User: The target is an NAD(P)-dependent oxidoreductase from Bacillota, possibly one domain of it: MMKIGFIGVGVMGKGMVKNLCKANYDVSIYTRTKDKVLDILDQVTWCDSIKECVKDKDIIMTMVGFPKDVEEVYFESDGIIENVNPNSILIDFTTSTPCLSQKIYKICKDKQIFSLDAPVSGEILVH

The starting binder is a nanobody, numbered sequentially rather than by an antibody scheme: EVQLVESGGGLVQAGGSLRLSCVASGIISEDSPLAWYRQPPGNERDWVATIKSDNIMYADSVKGRFTVSRDNAKNTLYLQMNSLEPEDTATYYCWDIFALIWGQGTLVTVSS

Co-folded model of the target and the binder:
């Protein structure tokens, strides 16, 4: 069973998480405001930190607000890149800049991590 | 709906080669990331390789022996496996990452 860490569970992120649960993925979530996800807590594993959310996962998905939020969750010492396992796939669904996406890709490649930026209109996952 | 079908698996002696194919039944964008995973008997699926456009990355255990390629006109992903070892024995799956769609798998058995 593929294990997913999902970071940033706002309106779009919650829809994506629900679809992943319907597809029988093992989903752990981290988001800033737990109150907004109380209705799905029985379907997911809640994590109190990014470190906990990305530990021992196959896929990490991010759906955060702005490019500065992407930079924060990926690059800070308690963030994704310092704590994710090698051979993981990282997918950022946030509409970010091409420059930031290239930076993340280069750093991840050196760590044996494949990073991807997905189109925000990639409604396939929200289906 | 896209479906993925793997083929090309079989029994091969150590040191031999196999070429796996993964054919999509629908349209796959050139920018759609695709991956190969494998599941050894009694174990979890292990990542093998990922391709998006011209960016390809391999697991350390297969670097230099396996090559991924893609024929967009045929909606086909390939895995060329050379210098096969008994530890490569597994069911091999292709995966459409953004669609979260897996193929049914093709079995590769490497005998010593």
């Amino acid at each position: 069973m593929m294990k997913i860490g999902f970071i940033g569970v706002g309106v779009m992120g919650k829809g994506m998480v629900k679809n992943l649960c319907k597809a029988n993925y093992d989903v752990s979530i981290y988001t800033r405001t737990k109150d907004k996800v109380l209705d799905i807590l029985d379907q997911v594993t809640w994590c109190d930190s990014i470190k906990e959310c990305v530990k021992d996962k196959d896929i990490i998905m991010t759906m955060v607000g702005f490019p500065k939020d992407v930079e924060e969750v990926y690059f800070e010492s308690d963030g994704i890149i310092e704590n994710v396992n090698p051979n993981s796939i990282l997918i950022d669904f946030t509409t970010s800049t091409p420059c930031l996406s290239q930076k993340i890709y280069k750093i991840c490649k050196d760590k044996q991590i494949f990073s991807l930026d997905a189109p925000v209109s990639g409604e396939i996952l929200v289906h | 709906e896209v479906q993925l079908v793997e083929s090309g698996g079989g029994l091969v002696q150590a040191g031999g080669s196999l070429r796996l194919s993964c054919v999509a039944s629908g349209i796959i964008s050139e920018d759609s990331p695709l991956a190969w995973y494998r599941q050894p008997p009694g174990n979890e699926r292990d990542w093998v390789a990922t391709i998006k456009s011209d960016n390809i990355m391999y697991a350390d255990s297969v670097k230099g022996r396996f090559t991924v390629s893609r024929d967009n006109a045929k909606n086909t992903l390939y895995l060329q496996m050379n210098s096969l070892e008994p530890e490569d024995t597994a069911t091999y799956y292709c995966w459409d990452i953004f669609a979260l769609i897996w193929g049914q798998g093709t079995l590769v058995t490497v005998s010593s």

Where do they meet?

Model: The target offers nonpolar strand residues, including Ile59, Ile89, Phe114 and Leu116, bordered by loops and helices. The binder's CDR2 lies around target Phe114, while CDR3 reaches from target Leu116 to Tyr25. All structures and outcomes here are computed predictions, not assay measurements.

User: What do Thr50Asn in CDR2 and Leu100Phe in CDR3 do?

Model: This candidate is favored by the calculation and becomes the current lead. Asn50 adds target Ile89 to its Phe114 contact. Position 100 trades a backbone hydrogen bond to target Tyr25 and contact with Leu125 for a nest of Leu20, Tyr25, Ile59 and Met61. A ring plausibly fills that greasy pocket better, though neither swap is isolated.

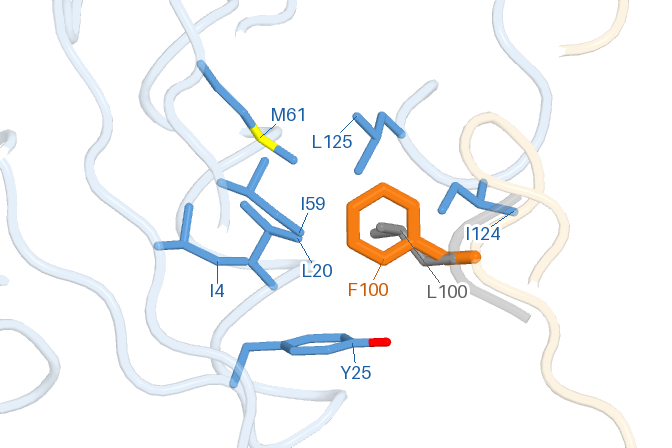
Leu100Phe near target Leu20, Tyr25, Ile59 and Met61, with the old side chain gray, the new orange and target residues blue. Here and below, any dashes link polar atoms that lie close in one sampled model; the discussion ignores those that don't recur across predictions.

User: And Ile51Pro in CDR2 with Ile97Val in CDR3?

Model: Predicted affinity is far lower, with no reliable placement of the binder. Ile51 only grazes target Phe114, but proline could distort its strand; valine might also loosen Ile97's contact with target Leu116.

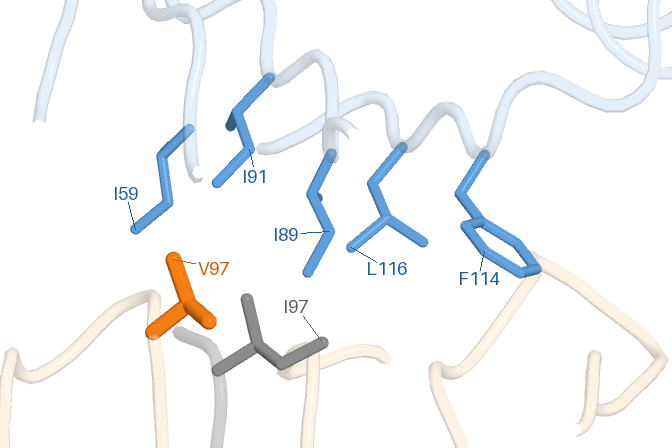
Ile97Val near target Ile89 and Leu116.

User: What about Asn50Ser, Asn55Ile, Ile97Leu and Phe100Trp?

Model: They are predicted to diminish binding. In CDR2, Ser50 loses target Ile89 and Ile55 loses target Phe114. In CDR3, Leu97 gains target Ile89, while Trp100 adds target Ile91 and a hydrogen bond to Tyr25. Those gains apparently do not compensate.

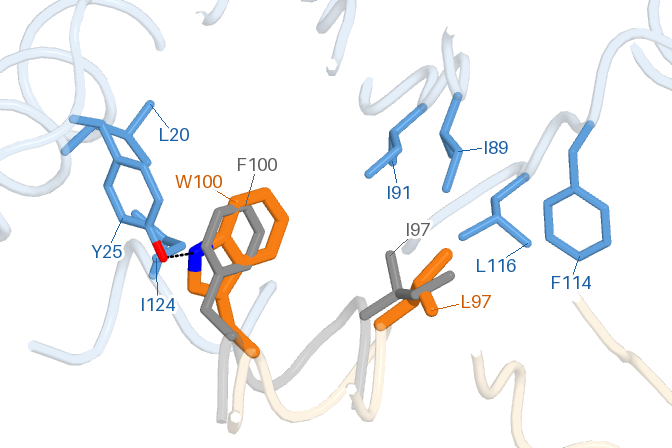
Phe100Trp and Ile97Leu among target Tyr25, Ile89, Ile91 and Leu116.

User: How do Asn50Thr and Phe98Met fare?

Model: They are strongly disfavored by the calculation, and the docking becomes uncertain. Thr50 merely restores the starting residue, so suspicion falls on CDR3, where flexible methionine replaces a ring resting against target Leu116 and Ala118.

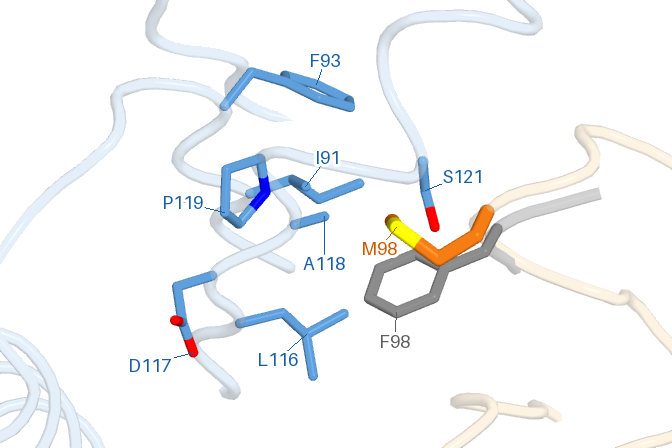
Phe98Met near target Leu116 and Ala118.

User: Suppose CDR2 takes Asn50Thr, Lys52Gln, Asn55Met and Met57Ala?

Model: The set is predicted to be deleterious. The binder shifts, Gln52 hydrogen-bonds to the target's Ser115 backbone, and Met55 trades target Tyr105 for Lys109. Thr50 loses target Ile89, and Ala57 keeps only target Phe114, dropping Lys109, Gln112 and Ile113. No single cause stands out.

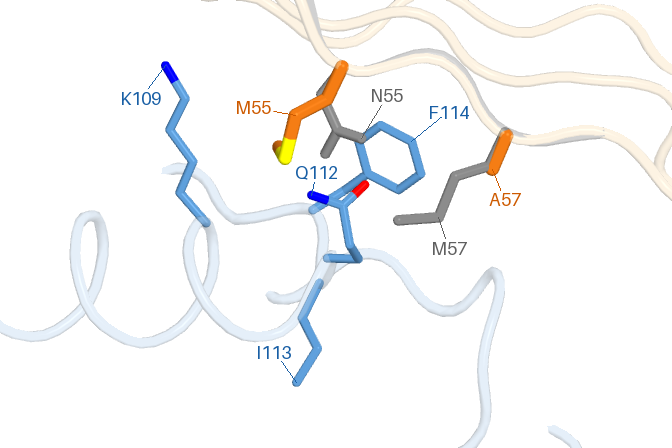
Asn55Met and Met57Ala near target Lys109 and Phe114, with the old binder overlaid on the new pose.

User: What does Phe100Asp do alone?

Model: It is predicted to destabilize the complex severely, leaving no trustworthy binding mode. Burying a carboxylate among target Leu20, Ile59 and Met61 would strip away its water without offering a countercharge.

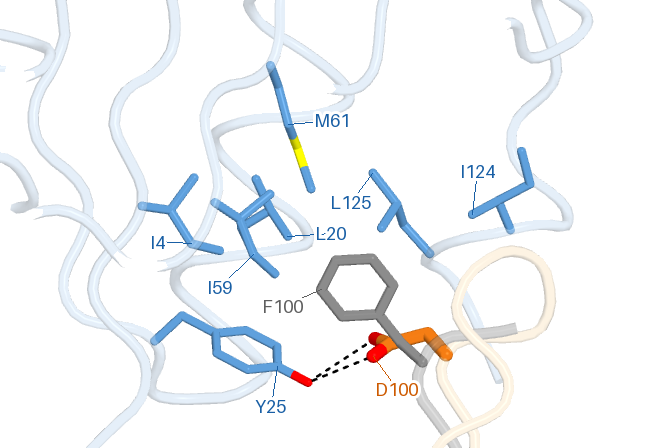
Phe100Asp near target Leu20, Ile59 and Met61.

User: And Phe98Leu with Phe100Tyr?

Model: Predicted affinity is much lower, and the binder finds no convincing position. Tyr100 may push a hydroxyl into the nonpolar pocket, and Leu98 removes the ring beside target Leu116. Their effects cannot be separated.

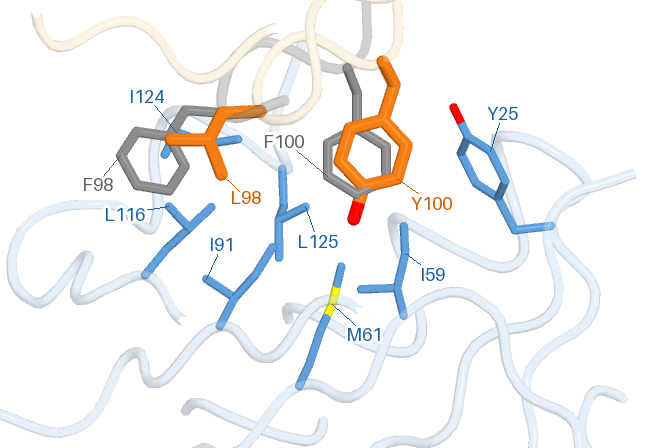
Phe100Tyr and Phe98Leu near target Tyr25, Met61 and Leu116.

User: What happens with Phe98Arg?

Model: It is predicted to boost binding and joins the current lead. Arginine keeps the contacts with target Leu116 and Ala118 and adds a hydrogen bond to the Asp117 backbone. Its long stem and polar tip seem to suit this edge. Elsewhere, binder Asp54 gains a salt bridge with target Lys109.

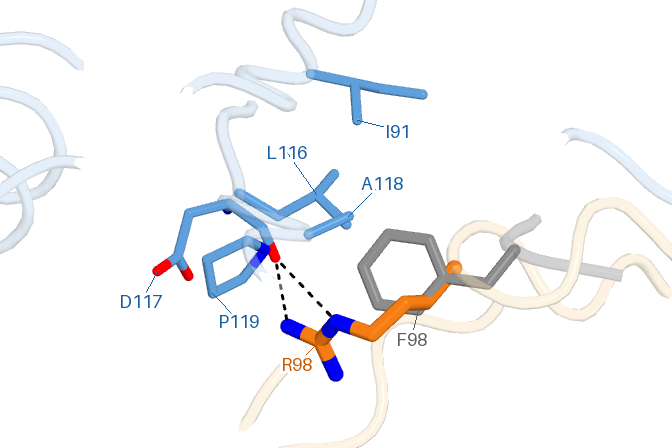
Phe98Arg near target Leu116, Asp117 and Ala118.

User: How about Pro33Val in CDR1 and Ile56Thr in CDR2?

Model: The calculation disfavors them. Val33 touches target Phe114 and Leu116 just as proline does, and neither residue at 56 has a lasting target contact. The contacts leave this result unexplained.

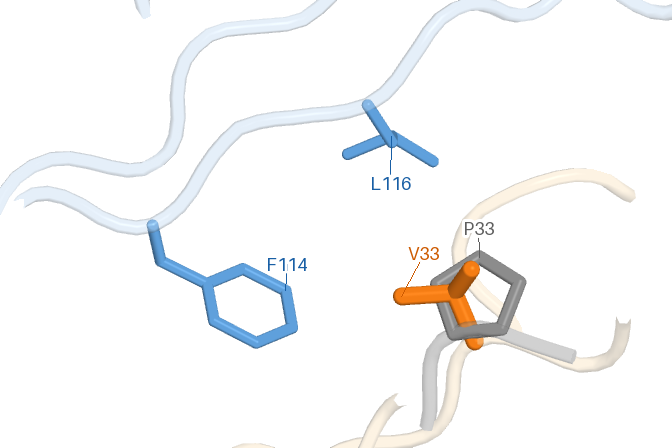
Pro33Val beside target Phe114 and Leu116.

User: And Asn55Thr with Arg98Leu?

Model: The pair is predicted to be highly deleterious, with no dependable docking. Leucine cannot make arginine's bond to target Asp117, and branched threonine may fit poorly where Asn55 meets target Tyr105, Lys109 and Phe114. Either could matter.

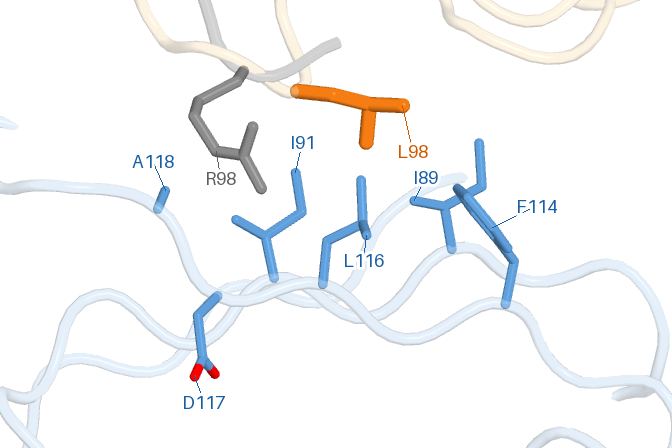
Arg98Leu near target Leu116, Asp117 and Ala118.

User: What of Asn50Thr, Lys52Gln, Ser53Asp and Met57Gly?

Model: Predicted affinity is higher, and all four enter the current lead. Thr50 keeps target Phe114, Gln52 bonds to the target's Ser115 backbone, and Asp53 just brushes target Tyr105 and Lys109. Gly57 gives up most of methionine's contact, while binder Asn55 gains hydrogen bonds to target Gln112 and the Ile113 backbone. Removing bulk may let CDR2 settle differently, but the credit is shared.

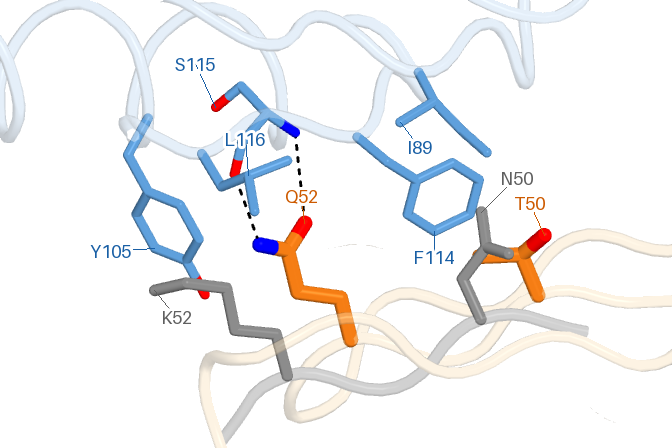
Lys52Gln and Asn50Thr near target Tyr105, Phe114 and Ser115.

User: Then Thr50Phe, Gln52Leu, Asp54Glu and Asn55Tyr?

Model: These are predicted to diminish binding sharply, and no credible arrangement emerges. Two new rings may crowd target Phe114, leucine lacks glutamine's hydrogen-bonding amide, and longer glutamate could misalign the salt bridge to target Lys109.

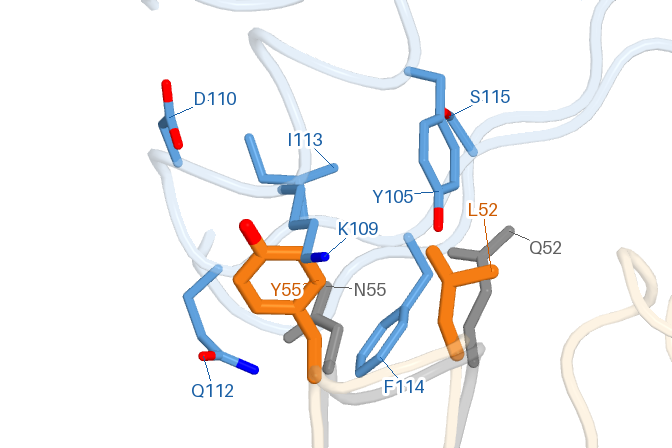
Asn55Tyr and Gln52Leu near target Lys109, Phe114 and Ser115, with the variant overlaid on the earlier pose.

User: And Asn55Trp by itself?

Model: It is heavily disfavored by the calculation. Tryptophan touches target Gln112 and Phe114 but loses Lys109 and both of asparagine's hydrogen bonds. Binder Ile56 also loses its backbone bond to target Gln112, suggesting that the bulky ring displaces the loop.

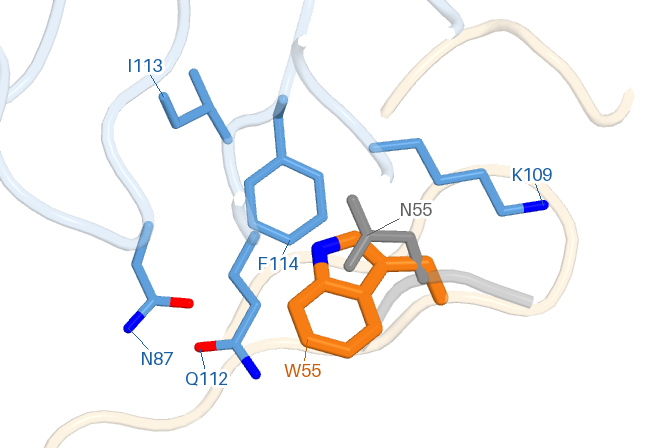
Asn55Trp near target Lys109, Gln112 and Phe114.

User: What about Asn55Met with Ile97Ala?

Model: They are predicted to stabilize the complex, giving a new current lead. Met55 also forfeits asparagine's hydrogen bonds, but lies against target Lys109, Gln112 and Phe114, perhaps helped by its flexibility. Ala97 only skims target Ile89, which isoleucine contacts firmly. Framework Tyr37 and Arg45 gain hydrogen bonds to target Asp58 and Met1, respectively. Either swap could be responsible.

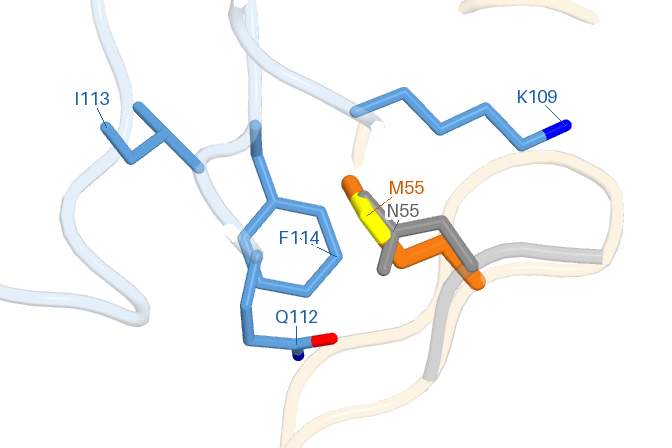
Asn55Met near target Lys109, Gln112 and Phe114.

User: How do Ile51Tyr and Ala97Tyr compare?

Model: They are predicted to be neutral, so the current lead stands. Tyr51 stays marginal to target Phe114. Tyr97 reaches target Ile59 and Ile89, but framework contacts with target Met1 disappear, possibly canceling the gain.

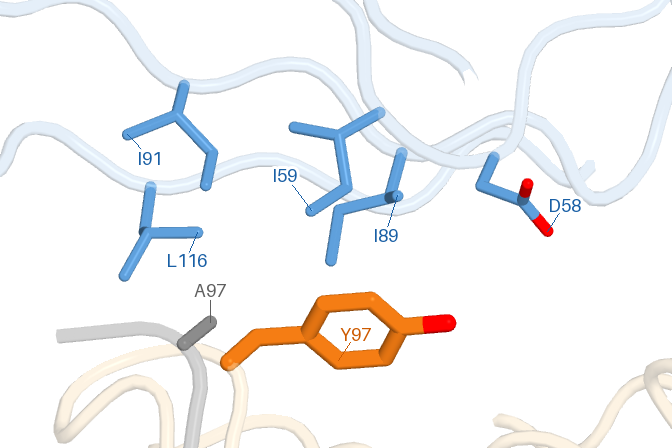
Ala97Tyr near target Ile59 and Ile89.

User: And Ile51Lys?

Model: Predicted affinity is essentially unchanged, and the swap is not kept. Like isoleucine, lysine hardly reaches target Phe114, so its charge probably stays clear of the interface.

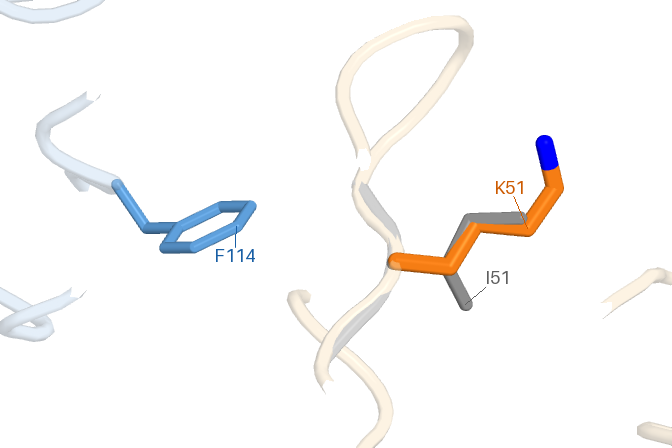
Ile51Lys near target Phe114.

User: What do Ser29Val, Ser32Ala and Pro33Leu in CDR1 do with Ile56Thr?

Model: The calculation neither favors nor disfavors them, and none carries forward. Val29 and Ala32 make no persistent target contact, and Leu33 adds target Phe114. Thr56 retains the bond to target Gln112, as expected for one made through the backbone.

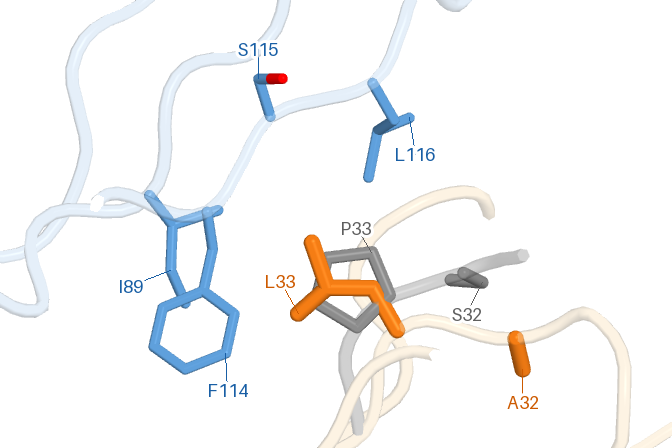
Pro33Leu and Ser32Ala near target Ile89, Phe114 and Leu116.

User: And Asp31Tyr in CDR1 with Phe100Lys?

Model: They are predicted to destabilize the complex greatly. Tyr31 merely grazes target His127 instead of Leu116. Lys100 abandons target Leu20, Tyr25, Met61 and Leu125 for Phe93. Given the aspartate result, charge at 100 is the likelier cause.

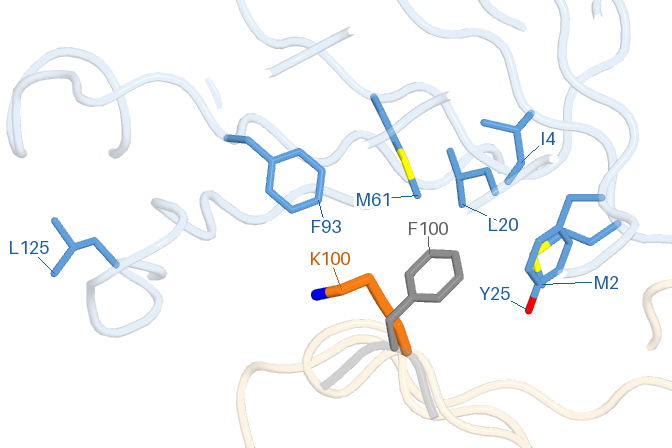
Phe100Lys near target Leu20, Tyr25, Met61 and Phe93.

User: What about Ile28Asp, Ser32Ala, Pro33Leu and Arg98Leu?

Model: This candidate is predicted to be neutral and is not adopted. Asp28 and Ala32 stay off the target, and Leu33 keeps proline's contacts with target Ile89 and Leu116. Leu98 loses the bond to target Asp117 but touches Leu116 and Ala118. Arginine therefore looks dispensable here, and the earlier Leu98 results may reflect the accompanying swaps or the surrounding sequence.

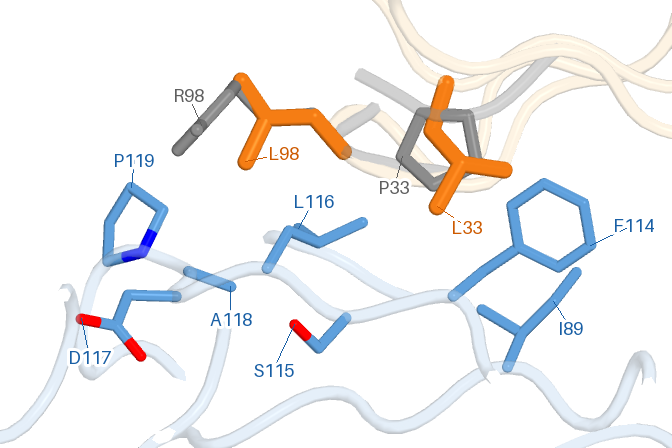
Arg98Leu and Pro33Leu near target Ile89, Leu116 and Asp117.

User: Which design comes out best?

Model: The current lead, from the Asn55Met and Ile97Ala candidate: EVQLVESGGGLVQAGGSLRLSCVASGIISEDSPLAWYRQPPGNERDWVATIQDDMIGYADSVKGRFTVSRDNAKNTLYLQMNSLEPEDTATYYCWDARAFIWGQGTLVTVSS

It differs from the start by Lys52Gln, Ser53Asp, Asn55Met, Met57Gly, Ile97Ala, Phe98Arg and Leu100Phe. Its predicted affinity is far higher, and its interface is modelled with confidence.

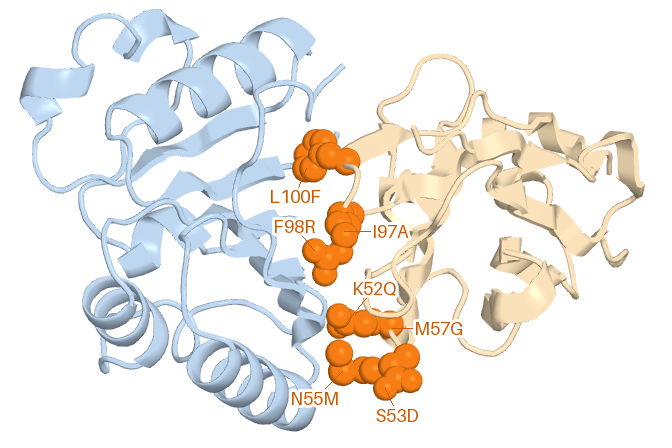
The whole final complex, with the target pale blue, the binder pale orange and side chains differing from the start as orange spheres.

User: So what does this target want from a binder?

Model: The predictions favor phenylalanine at binder position 100, in the pocket of target Leu20, Tyr25 and Met61. At 98 they favor arginine, lying along target Leu116 and bonding to the Asp117 backbone, though leucine can serve in some settings.

Around target Phe114, the favored CDR2 combines small Thr50 and Gly57, Gln52 bonding to the target's Ser115 backbone, Asp54 pairing with target Lys109, and flexible Met55. Binder Trp95 and Trp102, never varied, cover target Met2.

Binder positions 51 and 97 and the CDR1 residues tried appear fairly tolerant, depending on the accompanying swaps. The predictions argue against charge at 100, a bulky ring at 55 and, less certainly, proline at 51.